# Fitting a helical minibinder to the strands of a CdiA nuclease domain

A protein surface built from strands poses a mixed chemical problem. Nonpolar side chains lie beside charged ones, and exposed backbone groups must keep their water or find new hydrogen-bond partners. Here the surface belonged to the tRNA nuclease CdiA C-terminal domain-containing protein of Pseudoleptotrichia goodfellowii, and the binder was a helical protein of 80 residues. Structures and binding effects alike were computed rather than measured, and may be mistaken.

Target sequence: MYEGKSDIEVKPQGSYKGQQAADYGEKGSVRPDISVKKDGELVETYEVKNYNKENYNSMASKIGEQAIKRAEELPKTATQKIVIDTRGQKITKEIKESVIKKIIEKSNGKIKKENIIFME

Starting binder: SKEAELFEKIVEKAIKDYNNGESITRVIIKFMASFRKIEKKASDEDVEEFLEIFEELAEEHPNASGLLRVLPELVKLAVQ

The predicted pose of the binder on its target:
Amino acid sequence: MYEGKSDIEVKPQGSYKGQQAADYGEKGSVRPDISVKKDGELVETYEVKNYNKENYNSMASKIGEQAIKRAEELPKTATQKIVIDTRGQKITKEIKESVIKKIIEKSNGKIKKENIIFME
Amino acid sequence: SKEAELFEKIVEKAIKDYNNGESITRVIIKFMASFRKIEKKASDEDVEEFLEIFEELAEEHPNASGLLRVLPELVKLAVQ
């Protein structure tokens, strides 16, 4: 039970199935890296990826696959956000644009461009 | 105000941890936990003042711009 001016909860690895909270490890559940809840409702998830740039095609495919499954299991009101941690790597504008395009394509549009965040 | 100064300090710590290579998940979780503690004593004006400085901080810390895009969005969710 929260006290204070905010009803927001930010927690690691919350589990979801059937658009509701689920027990950890429940078959078919999904577990985003970060869950953001407001007034008990899941409003955002964050998935953090830290791949070597040589493997960004594989990363984008994995992000897309996860996004489609999570769209089935997370509440419909939840926005999926992707954080790409590129610290320690030199990433060009062209590489970022290619990764963004592939994520949008592989997720069948479940991930919007504005919800892909590079942390350099 | 005292609370606004505390808010600024937790953003500076988040940037420091980020620059030291700490995991993004941990930086975000620790920031929000600290924010919630200060928020309990802060006025709405203190939080609004805090939100106004994020753009300035993003200019001062271009290498942390992605982090400084995410953190104010979380603060806005918390105060609405």

In the starting model, binder helices 2 and 4 lay against the target's strands. Binder Y18, E22 and I24 gathered around target R87, while binder E39 and A42 reached a target loop at K5. Each design was made from, and compared with, the best one so far, called the reference. All edits were to the binder.

## The face of helices 2 and 4

I28->V + R69->G + L74->V likely made the binder much looser than the reference, the starting design. Binder I28 and L74 had rested against target I34 and V36, and binder R69 had hydrogen-bonded to the backbone of target E114. The variant could not be docked reliably. Shortening all three side chains may have left too little surface to seat the helices.

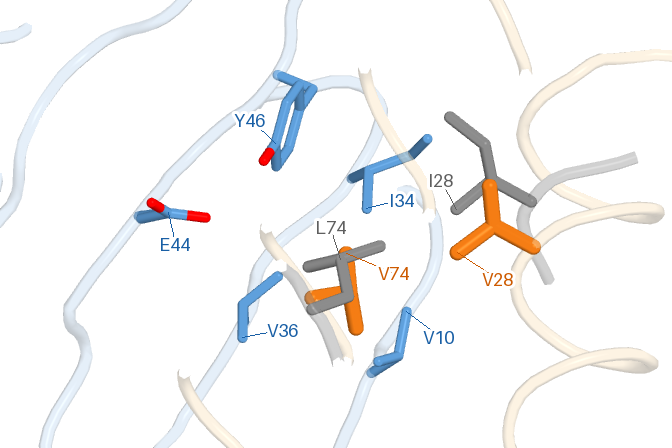
L74->V and I28->V near target I34, V36 and Y46, with old side chains gray, new ones orange and target residues blue. Here and below, any dashes link polar atoms that lie close in one sampled model; only those that persist from model to model count as bonds in the text.

In this binder, S23->N + I29->V + K40->Y was predicted to reduce binding sharply. Binder I29 had met target V10 and K11, whereas the valine met target Y46, and binder R36 lost its packing against target I8. Neither N23 nor Y40 of the binder found a lasting partner. The exchange of neighbors suggested that helix 2 had shifted.

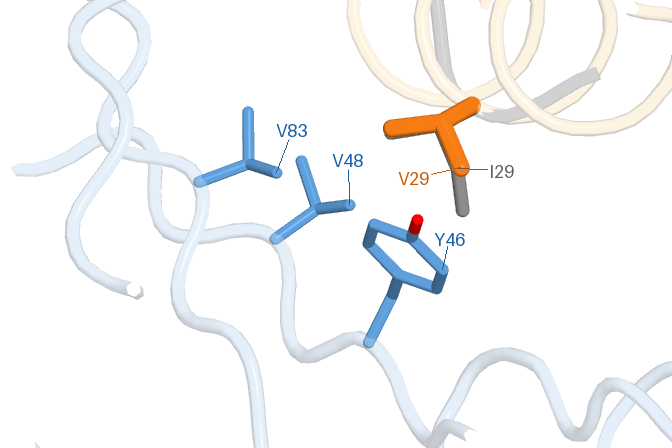
I29->V near target Y46, V48 and V83, with the old binder laid onto the new pose.

Computed binding after S23->M + L77->V + A78->H was far weaker. Binder L77 had lain against target E44 and made a backbone hydrogen bond to target K38; valine only grazed them. Histidine lost the alanine's contact with target I8, methionine engaged nothing, and binder Y18 lost its bond to target E120. Shrinking one residue while enlarging its neighbor may have unseated the end of helix 4.

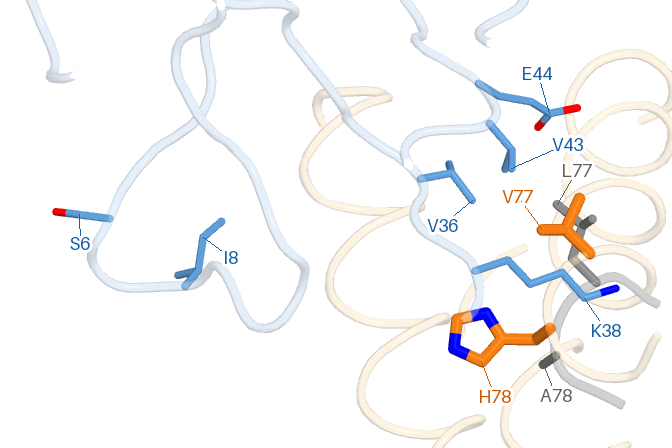
L77->V and A78->H near target I8, V36, K38 and E44.

Per the model, binding after Y18->M + L77->N + A78->M moved steeply downward. No dependable complex emerged. Methionine lacks the ring and hydroxyl of binder Y18, which had lain against target R87 and M119 and bonded to the backbone of target E120. The other edits disturbed helix 4 beside target I8 and K38, so either region could have been responsible.

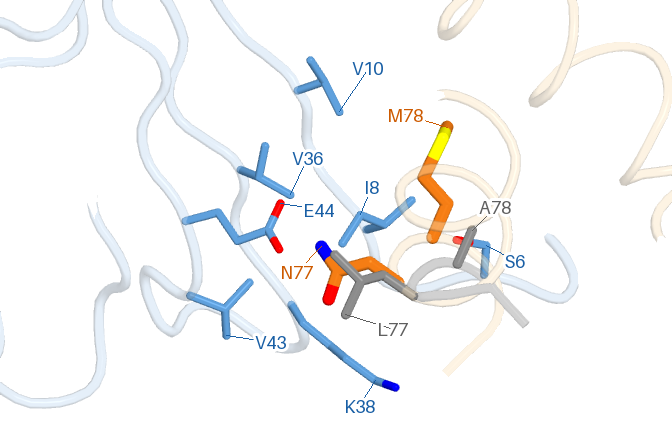
L77->N and A78->M near target I8, K38 and E44, with the variant laid onto the earlier pose.

## Around target R87 and M119

The predicted outcome for E22->L + I24->F + L67->N, against the reference, was a large loss. Binder I24 had nestled among target V48, D85, R87 and M119. The binder now docked differently, with the phenylalanine against target V10, the asparagine brushing target M1, and position 22 no longer bonded to target R87. An aromatic ring may have fitted the isoleucine's site poorly.

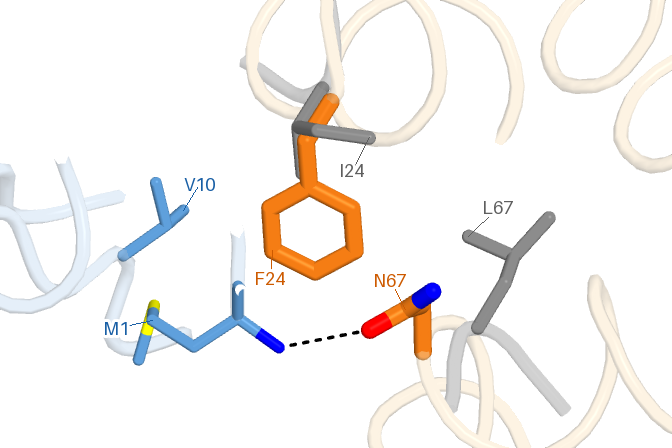
I24->F and L67->N near target M1 and V10, with the old binder laid onto the new pose.

The modelled consequence of E22->K + I24->E + L67->I was greatly weakened binding. No arrangement could be assigned with confidence. Binder L67 had only skimmed target M119, and binder E22 had used its backbone, which lysine shares. The likeliest problem was the glutamate at 24, which would have put a negative charge beside target D85 and the nonpolar V48.

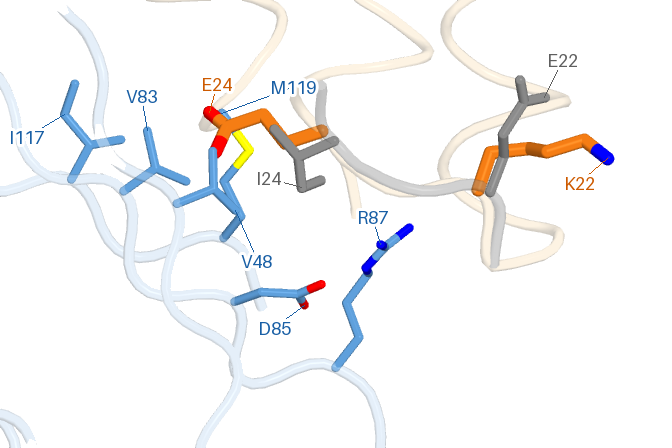
I24->E and E22->K near target V48, D85, R87 and M119, with the variant laid onto the earlier pose.

M32->L + E39->K + L67->R likely gave a far looser binder. In an altered orientation, binder residue 32 moved from target V10 to M119, residue 39 left target K5, and the new arginine formed a salt bridge with target E44. That ion pair evidently did not make up for the original fit.

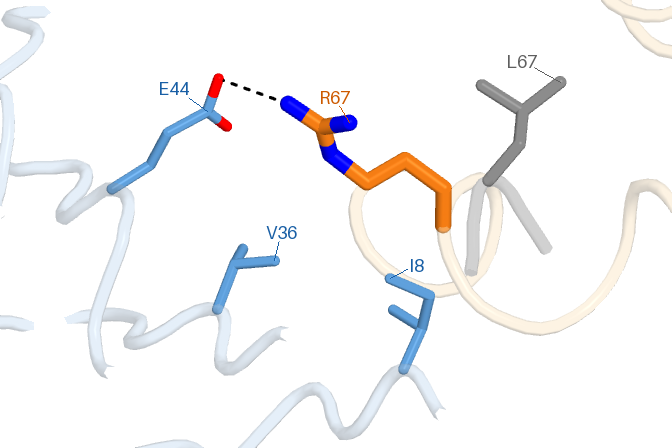
L67->R near target I8, V36 and E44, with the old binder laid onto the new pose.

I24->K + I29->G + L77->A was expected to reduce binding greatly. The binder again moved, and the lysine paired with target E44 instead of sitting by target V48 and M119. The glycine merely brushed target I117 and F118, and the alanine target V48. Removing three large nonpolar side chains probably cost the packing that had set the orientation.

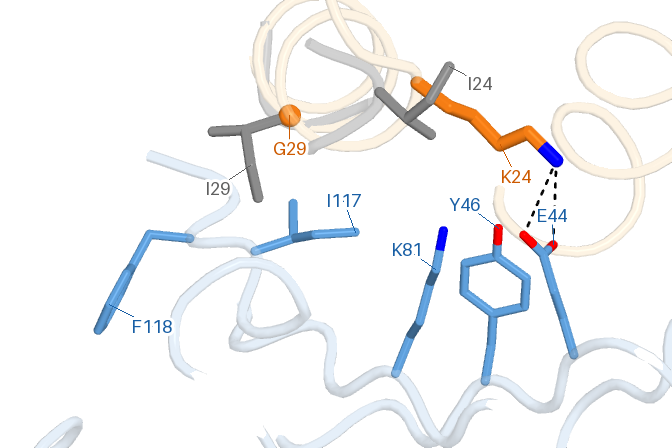
I24->K and I29->G near target E44, I117 and F118, with the old binder laid onto the new pose.

Predicted binding after Y18->T + I28->F + L74->V was much weaker. Threonine kept the backbone bond and packing with target R87 but lost target M119 and E120. Valine made only glancing contact with target V36, and binder I24 drew away from target D85. The phenylalanine added target V10 and Y46 to its contact with I34, apparently too little to offset the shorter side chains.

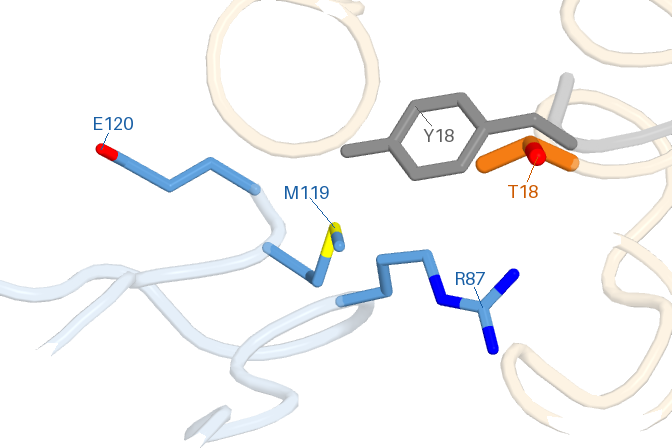
Y18->T near target R87, M119 and E120.

## The target's edge from G4 to E9

In the model, R36->S + K40->R + R69->G moved binding downward. Binder R36 had lain along target I8 and bonded to its backbone, and binder R69 had bonded to the backbone of target E114. Neither replacement held a contact, presumably for lack of reach. Position 40 was without a steady partner both before and after.

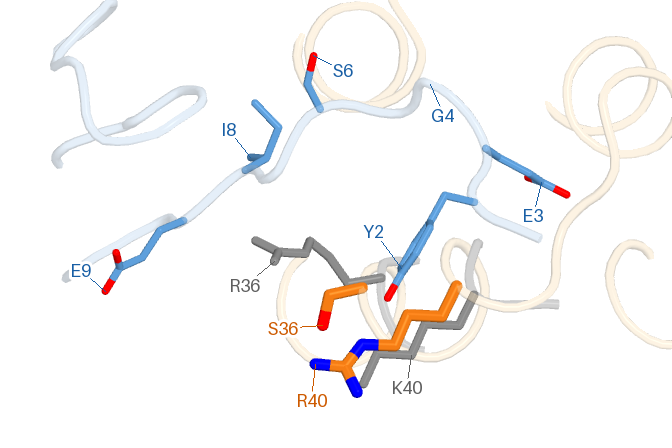
R36->S and K40->R near target S6, I8 and E9.

The computed outcome for E22->K + E39->H + K41->T was a gain, and this design became the reference. Lysine preserved the backbone bond to target R87. Histidine kept the packing against target K5 and added a backbone hydrogen bond, while threonine lightly touched the same residue.

Elsewhere, binder I24 picked up target V83 and binder M32 picked up target I8, which binder A78 lost. Binder R36 also left target I8, and in the new reference it lay against target E9, forming salt bridges with E9 and D7. Removing two glutamates may have suited a target with several acidic residues at the site, but no edit was tested alone.

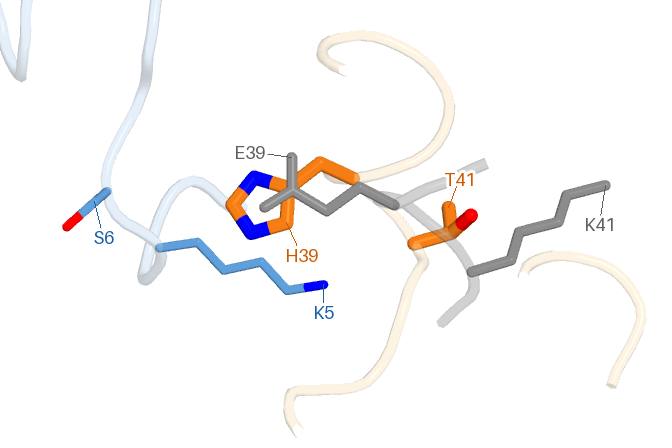
E39->H and K41->T near target K5 and S6.

The predicted consequence of R36->K + H39->F + L77->E was weakened binding. Lysine kept the salt bridge to target D7 and bonded to the backbone of target I8, but lost target E9. Phenylalanine preserved the contacts with target K5. The glutamate still met target I8 and K38 but brought its charge close to target E44. That repulsion and the lost ion pair may have outweighed a new salt bridge between binder E73 and target K81.

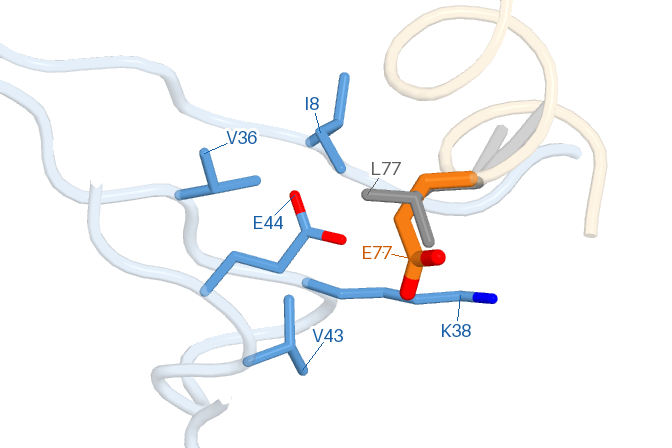
L77->E near target I8, K38 and E44.

N20->Q + D44->N + F54->L likely made the binder tighter, and these edits were carried into a new reference. Binder positions 20 and 54 had no steady contact with the target, and the new N44 only brushed target G4 and K5. Binder A78 gained a backbone-to-backbone hydrogen bond with target S6, while binder L77 lost its bond to target K38. These small changes did not clearly explain the result.

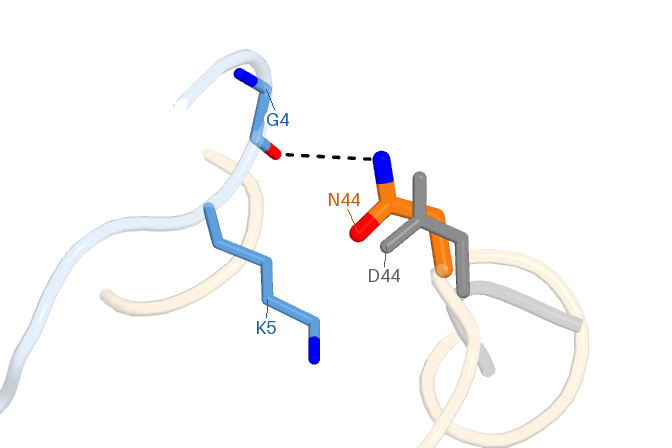
D44->N near target G4 and K5.

## Across the strands to target R87

In this binder, K22->E + R69->E + L74->V was predicted to reduce binding severely. The docking changed: binder residue 22 left target R87, residue 69 left target I117, and residue 74 traded target V36 and Y46 for P12. Glutamate at 22 had been compatible with the starting pose, which pointed to the other edits or to the combined swing toward negative charge.

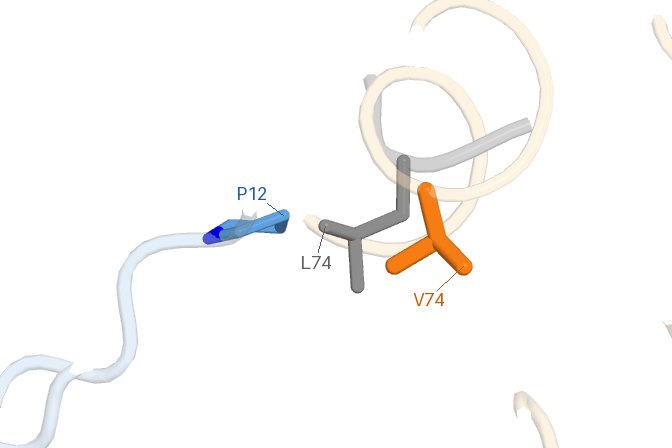
L74->V near target P12, with the old binder laid onto the new pose.

Modelled binding after I24->D + T25->Y + R36->Y was far weaker. The binder found no trustworthy placement. Aspartate would have brought a like charge toward target D85, the tyrosine at 25 may have crowded target I34, and the tyrosine at 36 could not replace the salt bridges to target D7 and E9.

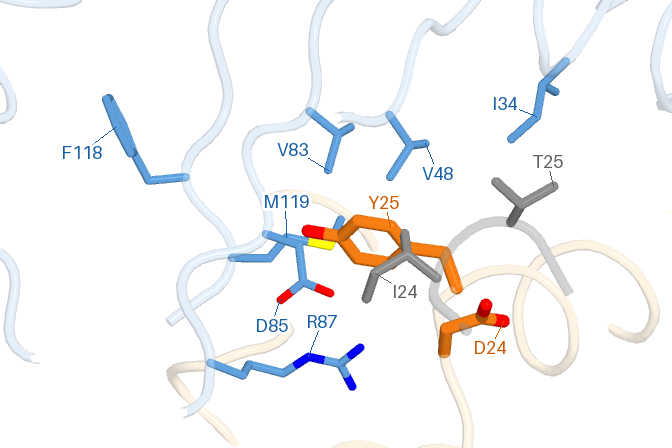
I24->D and T25->Y near target I34, V48 and D85, with the variant laid onto the earlier pose.

Per the model, binding after Y18->D + R36->K + A42->G fell far below the reference. The structure of the complex was uncertain. Lysine at 36 had already appeared in a milder predicted loss, so suspicion fell on removing the ring beside target M119, or on a flexible glycine where the binder's backbone had bonded to target K5.

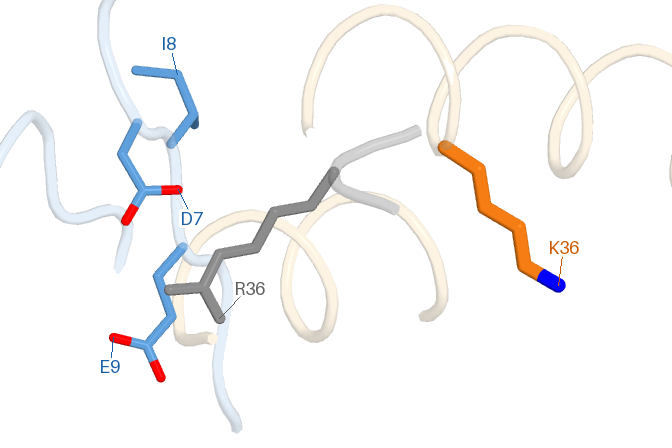
R36->K near target D7, I8 and E9, with the variant laid onto the earlier pose.

The expected outcome for Y18->D + G21->E + A42->Q was a large loss. Again no pose was convincing. Two new carboxylates near target R87 might have seemed complementary, but target D85 and E120 were also nearby, and aspartate could not cover target M119 as tyrosine had. The glutamine also altered the binder loop beside target K5.

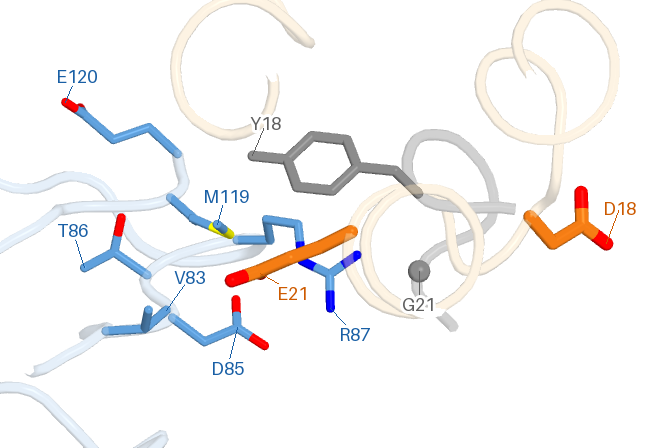
Y18->D and G21->E near target D85, R87, M119 and E120, with the variant laid onto the earlier pose.

The computed consequence of Y18->E + I24->M + A78->W was greatly weakened binding. No reliable contacts could be read. Two binder side chains that had shared target R87 and M119 were replaced together, and methionine, though nonpolar, lacks isoleucine's branched shape. Tryptophan may also have been too bulky where the binder's backbone met target S6.

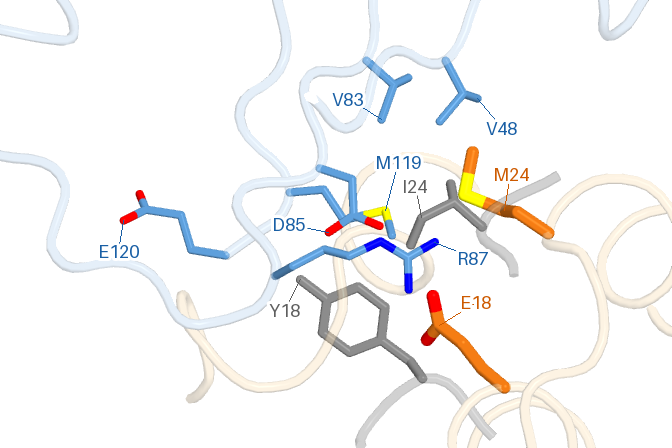
I24->M and Y18->E near target V48, D85, R87 and M119.

Y18->E + I28->F + N44->F likely left the binder much looser than the reference. Its position on the target was unresolved. The edits added rings where the binder had met target I34 and brushed target G4 and K5. Phenylalanine at 28 had earlier been accommodated in a docked complex, so losing the tyrosine's contacts was a plausible cause, though not an isolated one.

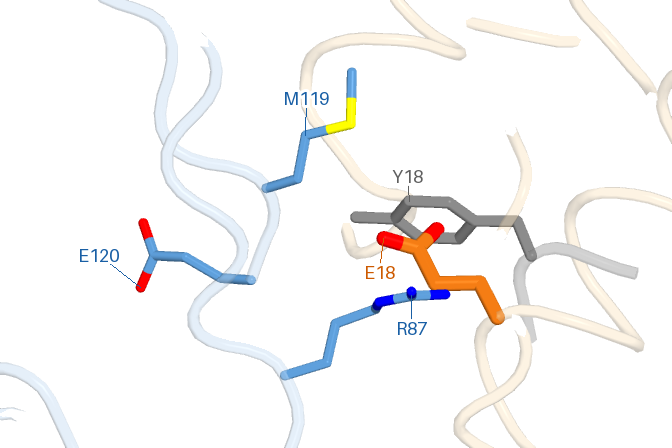
Y18->E near target R87, M119 and E120, with the variant laid onto the earlier pose.

## The whole interface

The best design carried N20->Q + E22->K + E39->H + K41->T + D44->N + F54->L. It was predicted to bind far better than the starting binder, and its interface was modelled with confidence.

Final binder: SKEAELFEKIVEKAIKDYNQGKSITRVIIKFMASFRKIHKTASNEDVEEFLEILEELAEEHPNASGLLRVLPELVKLAVQ

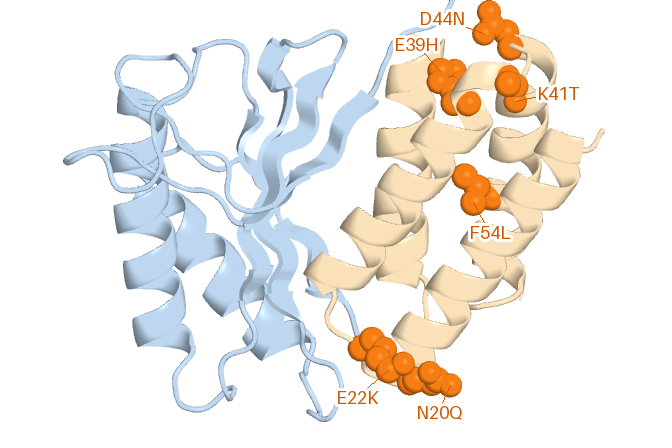
The final complex, with the target pale blue, the binder pale orange and side chains that differ from the start as orange spheres.

The predictions favored keeping tyrosine at binder position 18, against target R87, M119 and E120, and isoleucine at 24, among target V48, D85, R87 and M119. Every design that replaced either suffered a large predicted loss, although always with other edits present.

Across the strands, the favored face was largely nonpolar. Binder T25 and I28 covered target I34, I29 met target P12, and M32 met target I8 and V10. On helix 4, binder V70 lay against target Y46, I117 and M119, L74 against target V36 and Y46, and L77 against target I8. Binder A78 stayed small beside target S6.

At the rim, the predictions favored arginine at binder 36 for target D7 and E9, and at 69 for its long side chain against target I117. Backbone hydrogen bonds ran from binder 22 to target R87 and from binder 39, 40 and 42 to target K5, and the improvements came with edits at the periphery that removed acidic side chains. The models argued against shortening the leucines at binder 74 and 77, enlarging 78, placing acids near target D85 or E44, and giving up nonpolar packing for a new salt bridge.